# A nanobody against a putative stabilisation protein: review of the interface

The target is a putative stabilisation protein from the Rhizobium/Agrobacterium group: MKLRYTTRALREIDEAISYIGNHSPQGADNVAVRIREALTFLREQPFAGSVTSRKNTRRFFLKPYPYTVYYRVGAGEIIIQRFRHTSRKS

The starting nanobody (VHH) is: QVQLQESGGGLVQAGGSLRLSCTTSGRIHKYDYISWFRQAPGEEREFVGAIKLSSGSTDYADSVKGRFTISRDNAKNTFYLQMNSLKTEDTAVYYCAALLVSDRRDADGYNYWGQGTQVTVSS

Co-folded model of the target and the binder:
Amino acid sequence: MKLRYTTRALREIDEAISYIGNHSPQGADNVAVRIREALTFLREQPFAGSVTSRKNTRRFFLKPYPYTVYYRVGAGEIIIQRFRHTSRKS
Amino acid sequence: QVQLQESGGGLVQAGGSLRLSCTTSGRIHKYDYISWFRQAPGEEREFVGAIKLSSGSTDYADSVKGRFTISRDNAKNTFYLQMNSLKTEDTAVYYCAALLVSDRRDADGYNYWGQGTQVTVSS
Repeated sequence: MKLRYTTRALREIDEAISYIGNHSPQGADNVAVRIREALTFLREQPFAGSVTSRKNTRRFFLKPYPYTVYYRVGAGEIIIQRFRHTSRKS
Repeated sequence: QVQLQESGGGLVQAGGSLRLSCTTSGRIHKYDYISWFRQAPGEEREFVGAIKLSSGSTDYADSVKGRFTISRDNAKNTFYLQMNSLKTEDTAVYYCAALLVSDRRDADGYNYWGQGTQVTVSS
């Protein structure tokens, strides 16, 4: 399965890692490893994320980090659309 | 943001050697591979080789196996392409690129690119 990224998703990934790195260089390393693991997993298991209200858009929670990967499954490919901080509503 | 900058290109005689450098800025550890591609005039970008950042393992195009070697300077965030036994067919603009996750040989999957450095091999 081919994995591709929107420009927005790449920027959001970079911003998240940079934000964490400003507070903890080791934290930036750890979340980067987790992101690569999650994206590799989604490449192999494209339907593992939850469906959303948007047609053909799924989300995958990047536990234990407070980030969510939004993506679309197309013919032979996955497109990573967004990488956003998970909102907490409690 | 990751930025990549190639250097070390130039004119060299066939059979000679040249070492290219790819200096990276930013948090390189988030990428799976650093890779070299080349592009001759009128052609598409061609995979040259890649190094996996977690293991140091390397992968090379058949056309350069045994002649080109990728290495890393752990202290300097710099990657090298050592090119030996150069042929006129190696003449191209050489690019380094960073891959988050995708096929390491697919140029369309690479997320960040350097500006390129010209290598010219004369007979």

All structures and outcomes here are computed predictions rather than measurements. Residues are numbered sequentially along each chain, not by an antibody scheme.

The site spans a target strand, Lys2 to Tyr5, and helical residues between Leu10 and Arg43. It mixes hydrophobic side chains, including Ile13, Ile17, Ile35 and Leu39, with charged ones such as Lys2, Asp14 and Arg36. The starting nanobody sets its CDR1 loop against the helices, while its CDR3 loop reaches both helices and strand.

## CDR1 and the helical face

For histidine 29 to serine together with lysine 30 to valine, predicted binding improves greatly over the starting design. Lys30 forms a salt bridge with target Asp14 and touches Ile17, whereas Val30 nestles among target Ile13, Ile17, Ala32 and Ile35. Ser29 gives up the histidine's contacts with target Asp29, and both positions keep their backbone hydrogen bonds to Arg36.

Nearby, binder Tyr31 gains a hydrogen bond to target Asp14, and binder Arg27 and Asp32 gain packing contacts. Covering the hydrophobic patch plausibly outweighs the lost salt bridge, though neither mutation is tested alone. Both are carried forward.

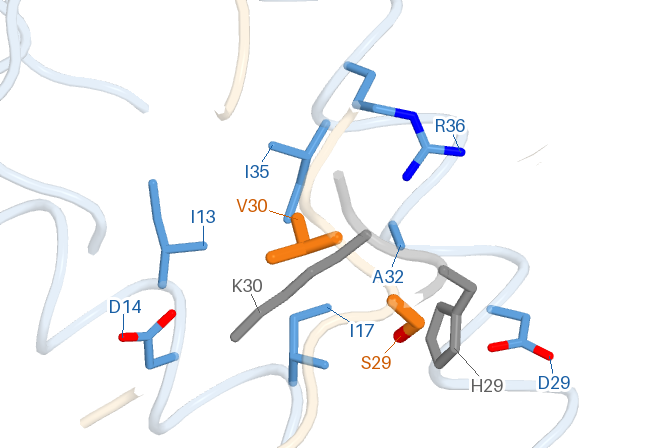
Histidine 29 to serine and lysine 30 to valine near target Asp14, Ile17, Asp29 and Arg36, with old side chains gray, new ones orange and target residues blue. Dashes in these pictures mark polar contacts in a single prediction; the text goes by what most predictions agree on, which may be fewer bonds.

## CDR3 and the strand

Changing glycine 109 to aspartate gives what is predicted to be a better binder. The glycine has no steady target contact, while Asp109 forms a salt bridge with target Lys2. Elsewhere, binder Asp103 loses its salt bridge with target Arg43, and binder Ser102 regains a hydrogen bond to target Leu3 that the previous variant lacks. The new charge pair is the likely benefit, and the mutation stays.

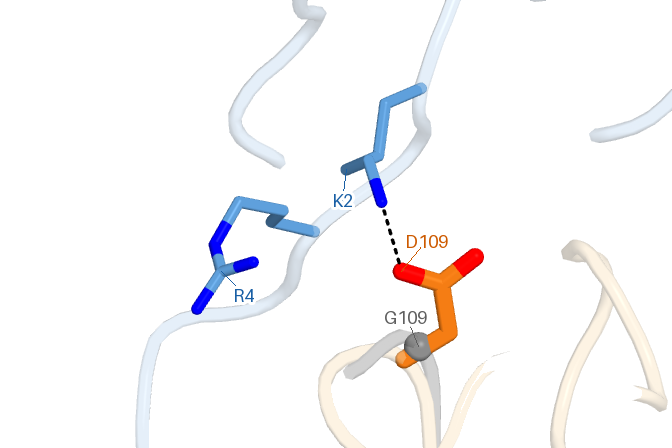
Glycine 109 to aspartate beside target Lys2 and Arg4.

Following serine 102 to glycine, the modelled complex shows improved binding. The serine's hydrogen bond to the backbone of target Leu3 disappears, and Gly102 only grazes target Arg43. Binder Val101 loses a backbone hydrogen bond to target Tyr5, while framework Val2 gains one to target Asp14 and rests against it. Glycine's flexibility may let the nanobody settle differently. This variant becomes the best design so far.

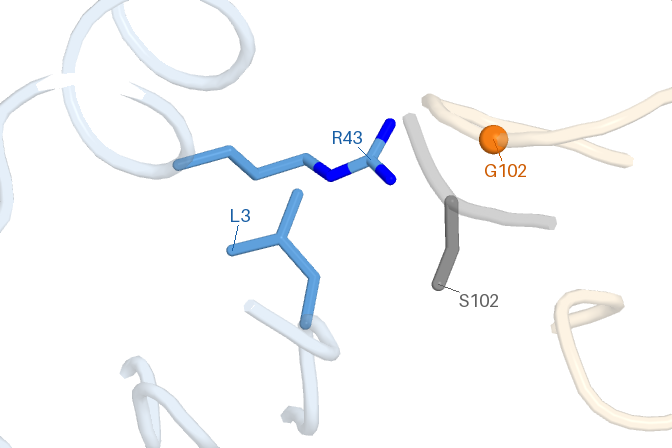
Serine 102 to glycine with target Leu3 and Arg43.

With aspartate 106 to glutamate and tyrosine 112 to arginine, predicted binding stays about level with the best design so far. Glu106 does not maintain the aspartate's salt bridge with target Lys2. Arg112 replaces the tyrosine's packing on target Leu10 and Asp14, and its hydrogen bond to Asp14, with a salt bridge to that aspartate. The effects may cancel or may each be small, and neither mutation is kept.

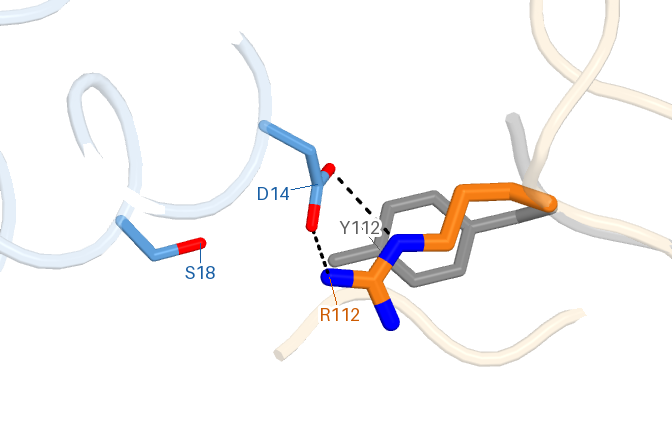
Tyrosine 112 to arginine near target Asp14 and Ser18, with the old binder laid onto the new pose.

Aspartate 108 to tyrosine is predicted to be a roughly neutral change. The aspartate only brushes target Lys2 and Arg4, and the tyrosine finds no lasting contact, which suggests a peripheral position. Asp108 stays.

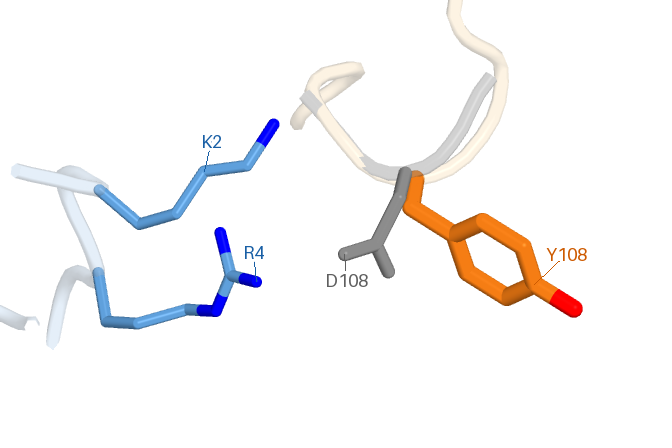
Aspartate 108 to tyrosine near target Lys2 and Arg4.

## The surface around target Tyr5, Asp14 and Leu39

Following tyrosine 31 to asparagine in CDR1, the complex shows severely impaired predicted binding. Tyr31 hydrogen-bonds to target Asp14, whereas Asn31 merely skims target Arg36. Asparagine can also donate a hydrogen bond but is apparently too short to supply this one. Binder Val30 also loses contact with target Ile35, and the variant is dropped.

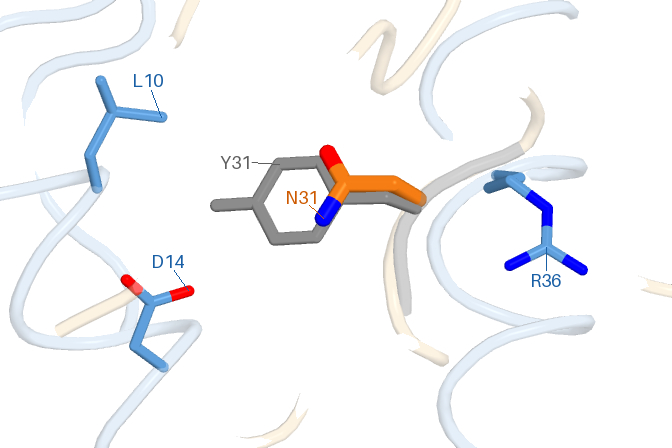
Tyrosine 31 to asparagine with target Leu10, Asp14 and Arg36.

For valine 101 to tyrosine in CDR3, predicted binding deteriorates sharply relative to the best design so far. Valine sits against target Leu3, Arg36 and Leu39. Tyrosine leaves Arg36, reaches Thr40 and hydrogen-bonds to Arg43. Meanwhile binder Ser29 loses its backbone hydrogen bond to target Arg36, and binder Val2 and Val30 lose some packing. The ring seems to gain local contacts at the expense of the wider fit.

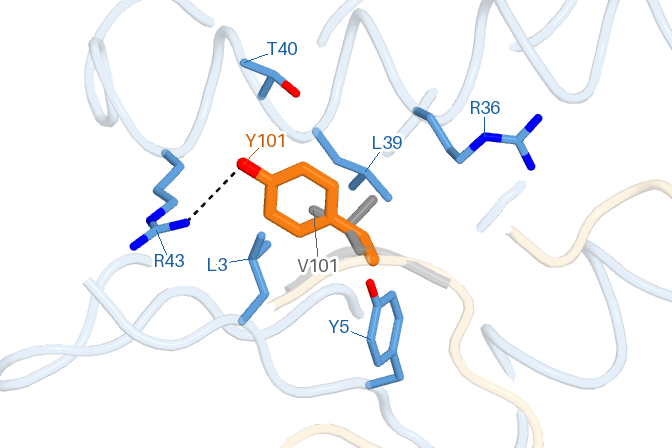
Valine 101 to tyrosine among target Leu3, Arg36, Leu39, Thr40 and Arg43.

Arginine 27 to glycine, combined with leucine 100 to arginine, is expected to make a far worse binder. In the best design so far, CDR1's Arg27 lies along target Ile17, Ser18 and Gly21 and hydrogen-bonds to the Gly21 backbone, while CDR3's Leu100 touches target Tyr5 and Leu39. The variant cannot be placed reliably on the target, so its contacts are unknown. Either removing the long side chain or putting a charge on hydrophobic surface could be responsible.

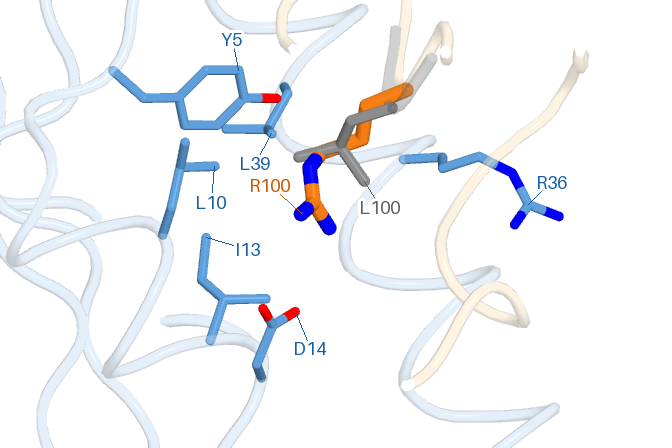
Leucine 100 to arginine with target Tyr5, Leu10, Asp14 and Leu39.

After tyrosine 31 to alanine, the modelled complex shows impaired binding. Alanine cannot hydrogen-bond to target Asp14 through its side chain and hardly meets Arg36, and binder Val30 and Leu100 lose part of their packing. Both replacements point to a need for tyrosine's reach, though the contacts do not explain why alanine costs less than asparagine.

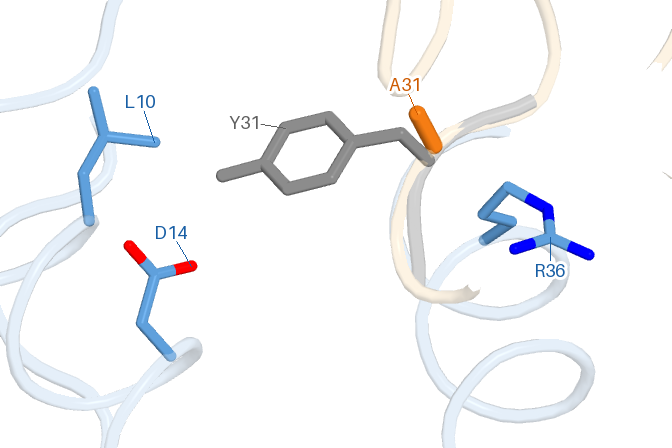
Tyrosine 31 to alanine with target Leu10, Asp14 and Arg36.

With leucine 100 to tryptophan, predicted binding falls far below that of the best design so far. The indole keeps leucine's contacts with target Tyr5 and Leu39 and adds Ile13, Ile35 and Arg36. However, binder Val2 comes away from target Asp14, and binder Arg27 trades target Ile17 for Ala28. The extra bulk probably shifts how the nanobody sits, so Leu100 stays.

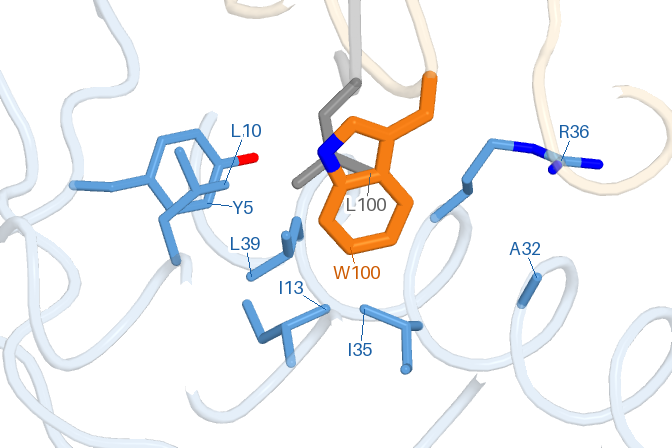
Leucine 100 to tryptophan among target Tyr5, Ile13, Ile35, Arg36 and Leu39.

Asparagine 111 to leucine, in CDR3, yields a much worse predicted binder. Both side chains lie against target Tyr5 and Leu10, a setting that might seem to suit leucine. The visible losses are elsewhere, between binder Val2 and target Asp14 and between binder Val30 and target Ile35. Greater hydrophobicity alone does not appear to help here.

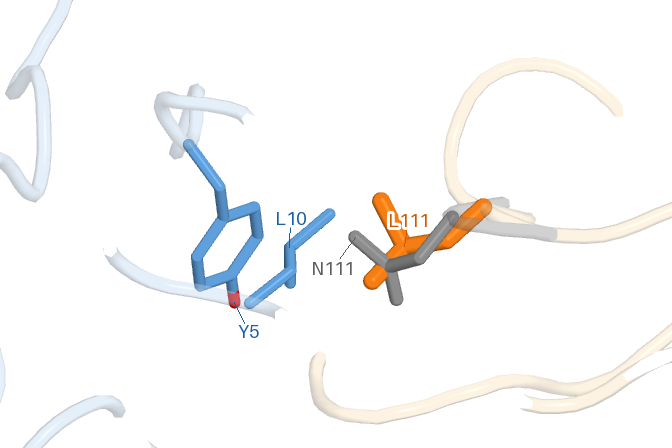
Asparagine 111 to leucine beside target Tyr5 and Leu10.

Following asparagine 111 to aspartate, computed binding is greatly impaired. Contact with target Tyr5 and Leu10 persists, so the contacts do not explain the result. Since the side chains are nearly the same shape, one possible cost is shielding a charge from water without giving it a partner.

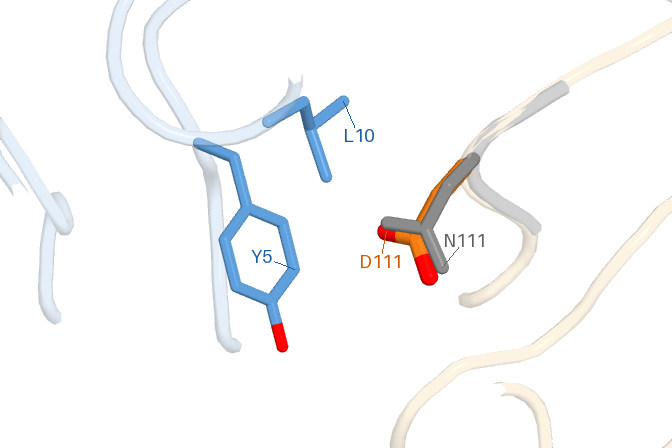
Asparagine 111 to aspartate beside target Tyr5 and Leu10.

For leucine 100 to lysine, predicted binding drops steeply against the best design so far. Lysine keeps target Tyr5 but leaves Leu39 for Leu10, Ile13 and a salt bridge with Asp14. Binder Val2 loses its hold on that aspartate, and CDR1 gains contacts around target Asp29. The new charge pairing apparently cannot repay placing lysine in a largely hydrophobic spot.

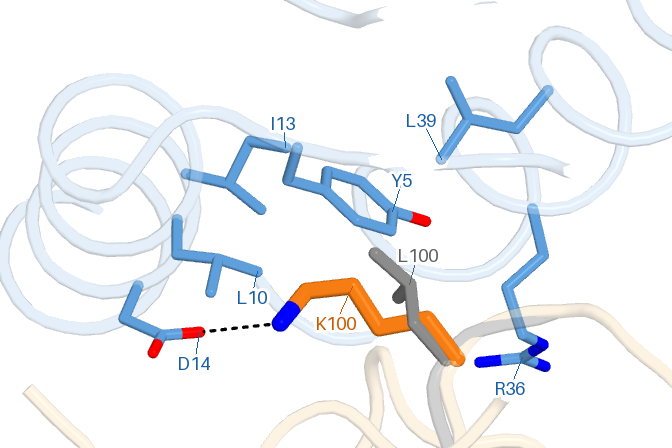
Leucine 100 to lysine with target Tyr5, Leu10, Ile13, Asp14 and Leu39.

## The strand edge and neighbouring helices

Aspartate 108 to glutamate is probably neutral for modelled binding. The aspartate's faint contacts with target Lys2 and Arg4 give way to no stable contact at all. As with tyrosine here, little seems to be at stake, and the mutation is not adopted.

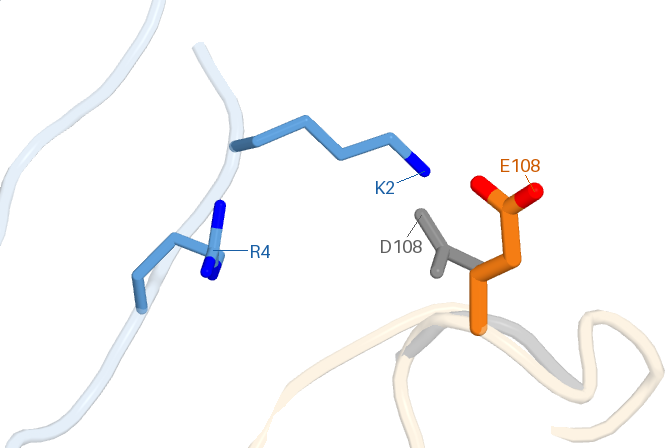
Aspartate 108 to glutamate near target Lys2 and Arg4.

Following aspartate 32 to glutamate and valine 101 to alanine, the complex shows much weaker predicted binding. In CDR1, the packing of Asp32 against target Arg36 dwindles to a glancing touch. Ala101 scarcely reaches target Leu3, Tyr5 and Leu39, and lacks valine's contact with Arg36. Alanine may leave this space underfilled, but the variant does not separate the two mutations.

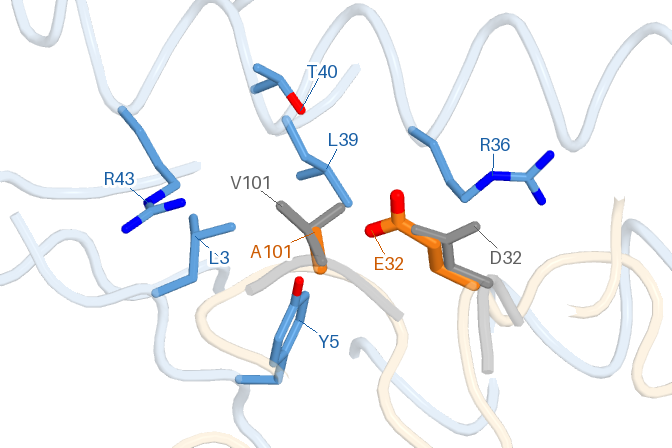
Aspartate 32 to glutamate and valine 101 to alanine with target Leu3, Tyr5, Arg36 and Leu39.

With aspartate 109 to tyrosine, predicted binding deteriorates relative to the best design so far. Tyrosine still leans on target Lys2 but cannot form the salt bridge. Aspartate outperforms both glycine and tyrosine here, which supports the inference that its charge is what counts.

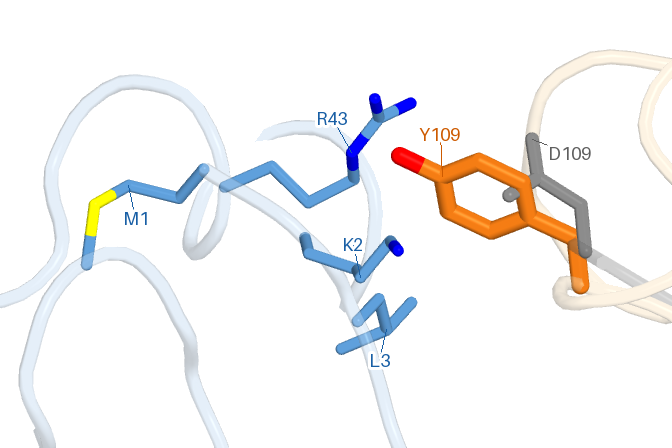
Aspartate 109 to tyrosine near target Met1, Lys2, Leu3 and Arg43.

Asparagine 111 to tryptophan is modelled as a far worse binder. The ring keeps target Tyr5 but meets Arg4 instead of Leu10, and binder Val2, Val30 and Asp32 all lose packing. Since leucine and aspartate also fare badly, the position seems to need asparagine's combination of modest size and uncharged polarity.

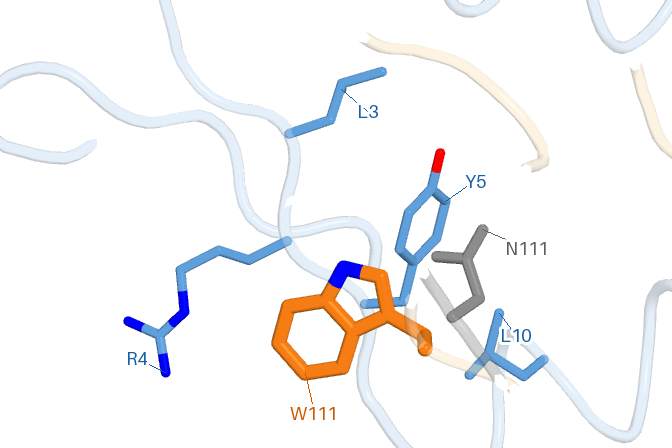
Asparagine 111 to tryptophan with target Leu3, Arg4, Tyr5 and Leu10.

After valine 101 to glutamate, the computed complex shows heavily impaired binding. Glutamate keeps target Leu39 and exchanges Leu3 and Arg36 for a hydrogen bond to Thr40 and a salt bridge with Arg43. As with tyrosine here, binder Val2 and Val30 lose packing. Polar bonds toward target Arg43 appear to be a poor substitute for valine's compact fit.

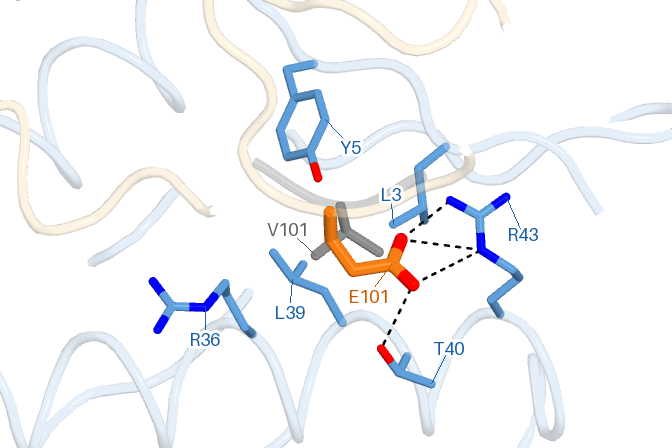
Valine 101 to glutamate among target Leu3, Arg36, Leu39, Thr40 and Arg43.

For valine 30 to isoleucine with aspartate 32 to glutamate, predicted binding declines from the best design so far. Ile30 keeps valine's contacts with target Ile13, Ile17, Ala32, Ile35 and Arg36. Glu32 again only grazes that arginine, and binder Val2 parts from target Asp14. Either enlarged side chain could be the cause, and neither is kept.

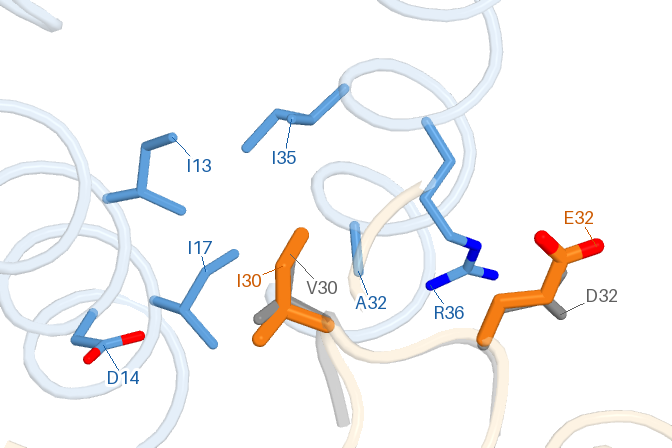
Valine 30 to isoleucine and aspartate 32 to glutamate with target Ile13, Ile17, Ala32, Ile35 and Arg36.

## The whole interface

The best design overall is: QVQLQESGGGLVQAGGSLRLSCTTSGRISVYDYISWFRQAPGEEREFVGAIKLSSGSTDYADSVKGRFTISRDNAKNTFYLQMNSLKTEDTAVYYCAALLVGDRRDADDYNYWGQGTQVTVSS

It carries histidine 29 to serine, lysine 30 to valine, serine 102 to glycine and glycine 109 to aspartate. It is predicted to bind far better than the start, and its interface is modelled with confidence.

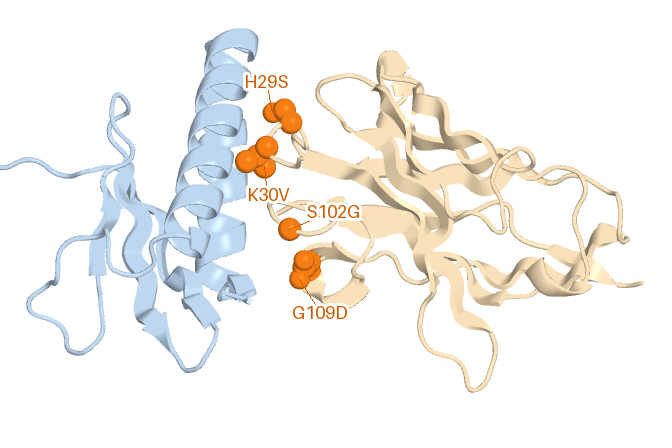
The final complex, with the target pale blue, the binder pale orange and side chains that differ from the start as orange spheres.

The predictions favor moderately sized aliphatic side chains on this target's hydrophobic surface: binder Leu100 against target Tyr5 and Leu39, and binder Val101 against target Leu3, Arg36 and Leu39. Binder Val30 covers the patch around target Ile13 and Ile17, although its benefit is seen only together with Ser29.

Around that core, they favor a tyrosine at binder position 31 to reach target Asp14, an asparagine at 111 against target Tyr5 and Leu10, and an aspartate at 109 to pair with target Lys2. Glycine is preferred to serine at 102, while position 108 tolerates both replacements tried.

They disfavor large rings or charges at binder positions 100, 101 and 111, leucine at 111, and short side chains at 31. Both variants containing Glu32 also rank lower, though that mutation is never isolated. A new hydrogen bond or salt bridge is best judged against the whole interface, because weaker predicted binding often comes with binder Val2 slipping from target Asp14 or binder Val30 from target Ile35.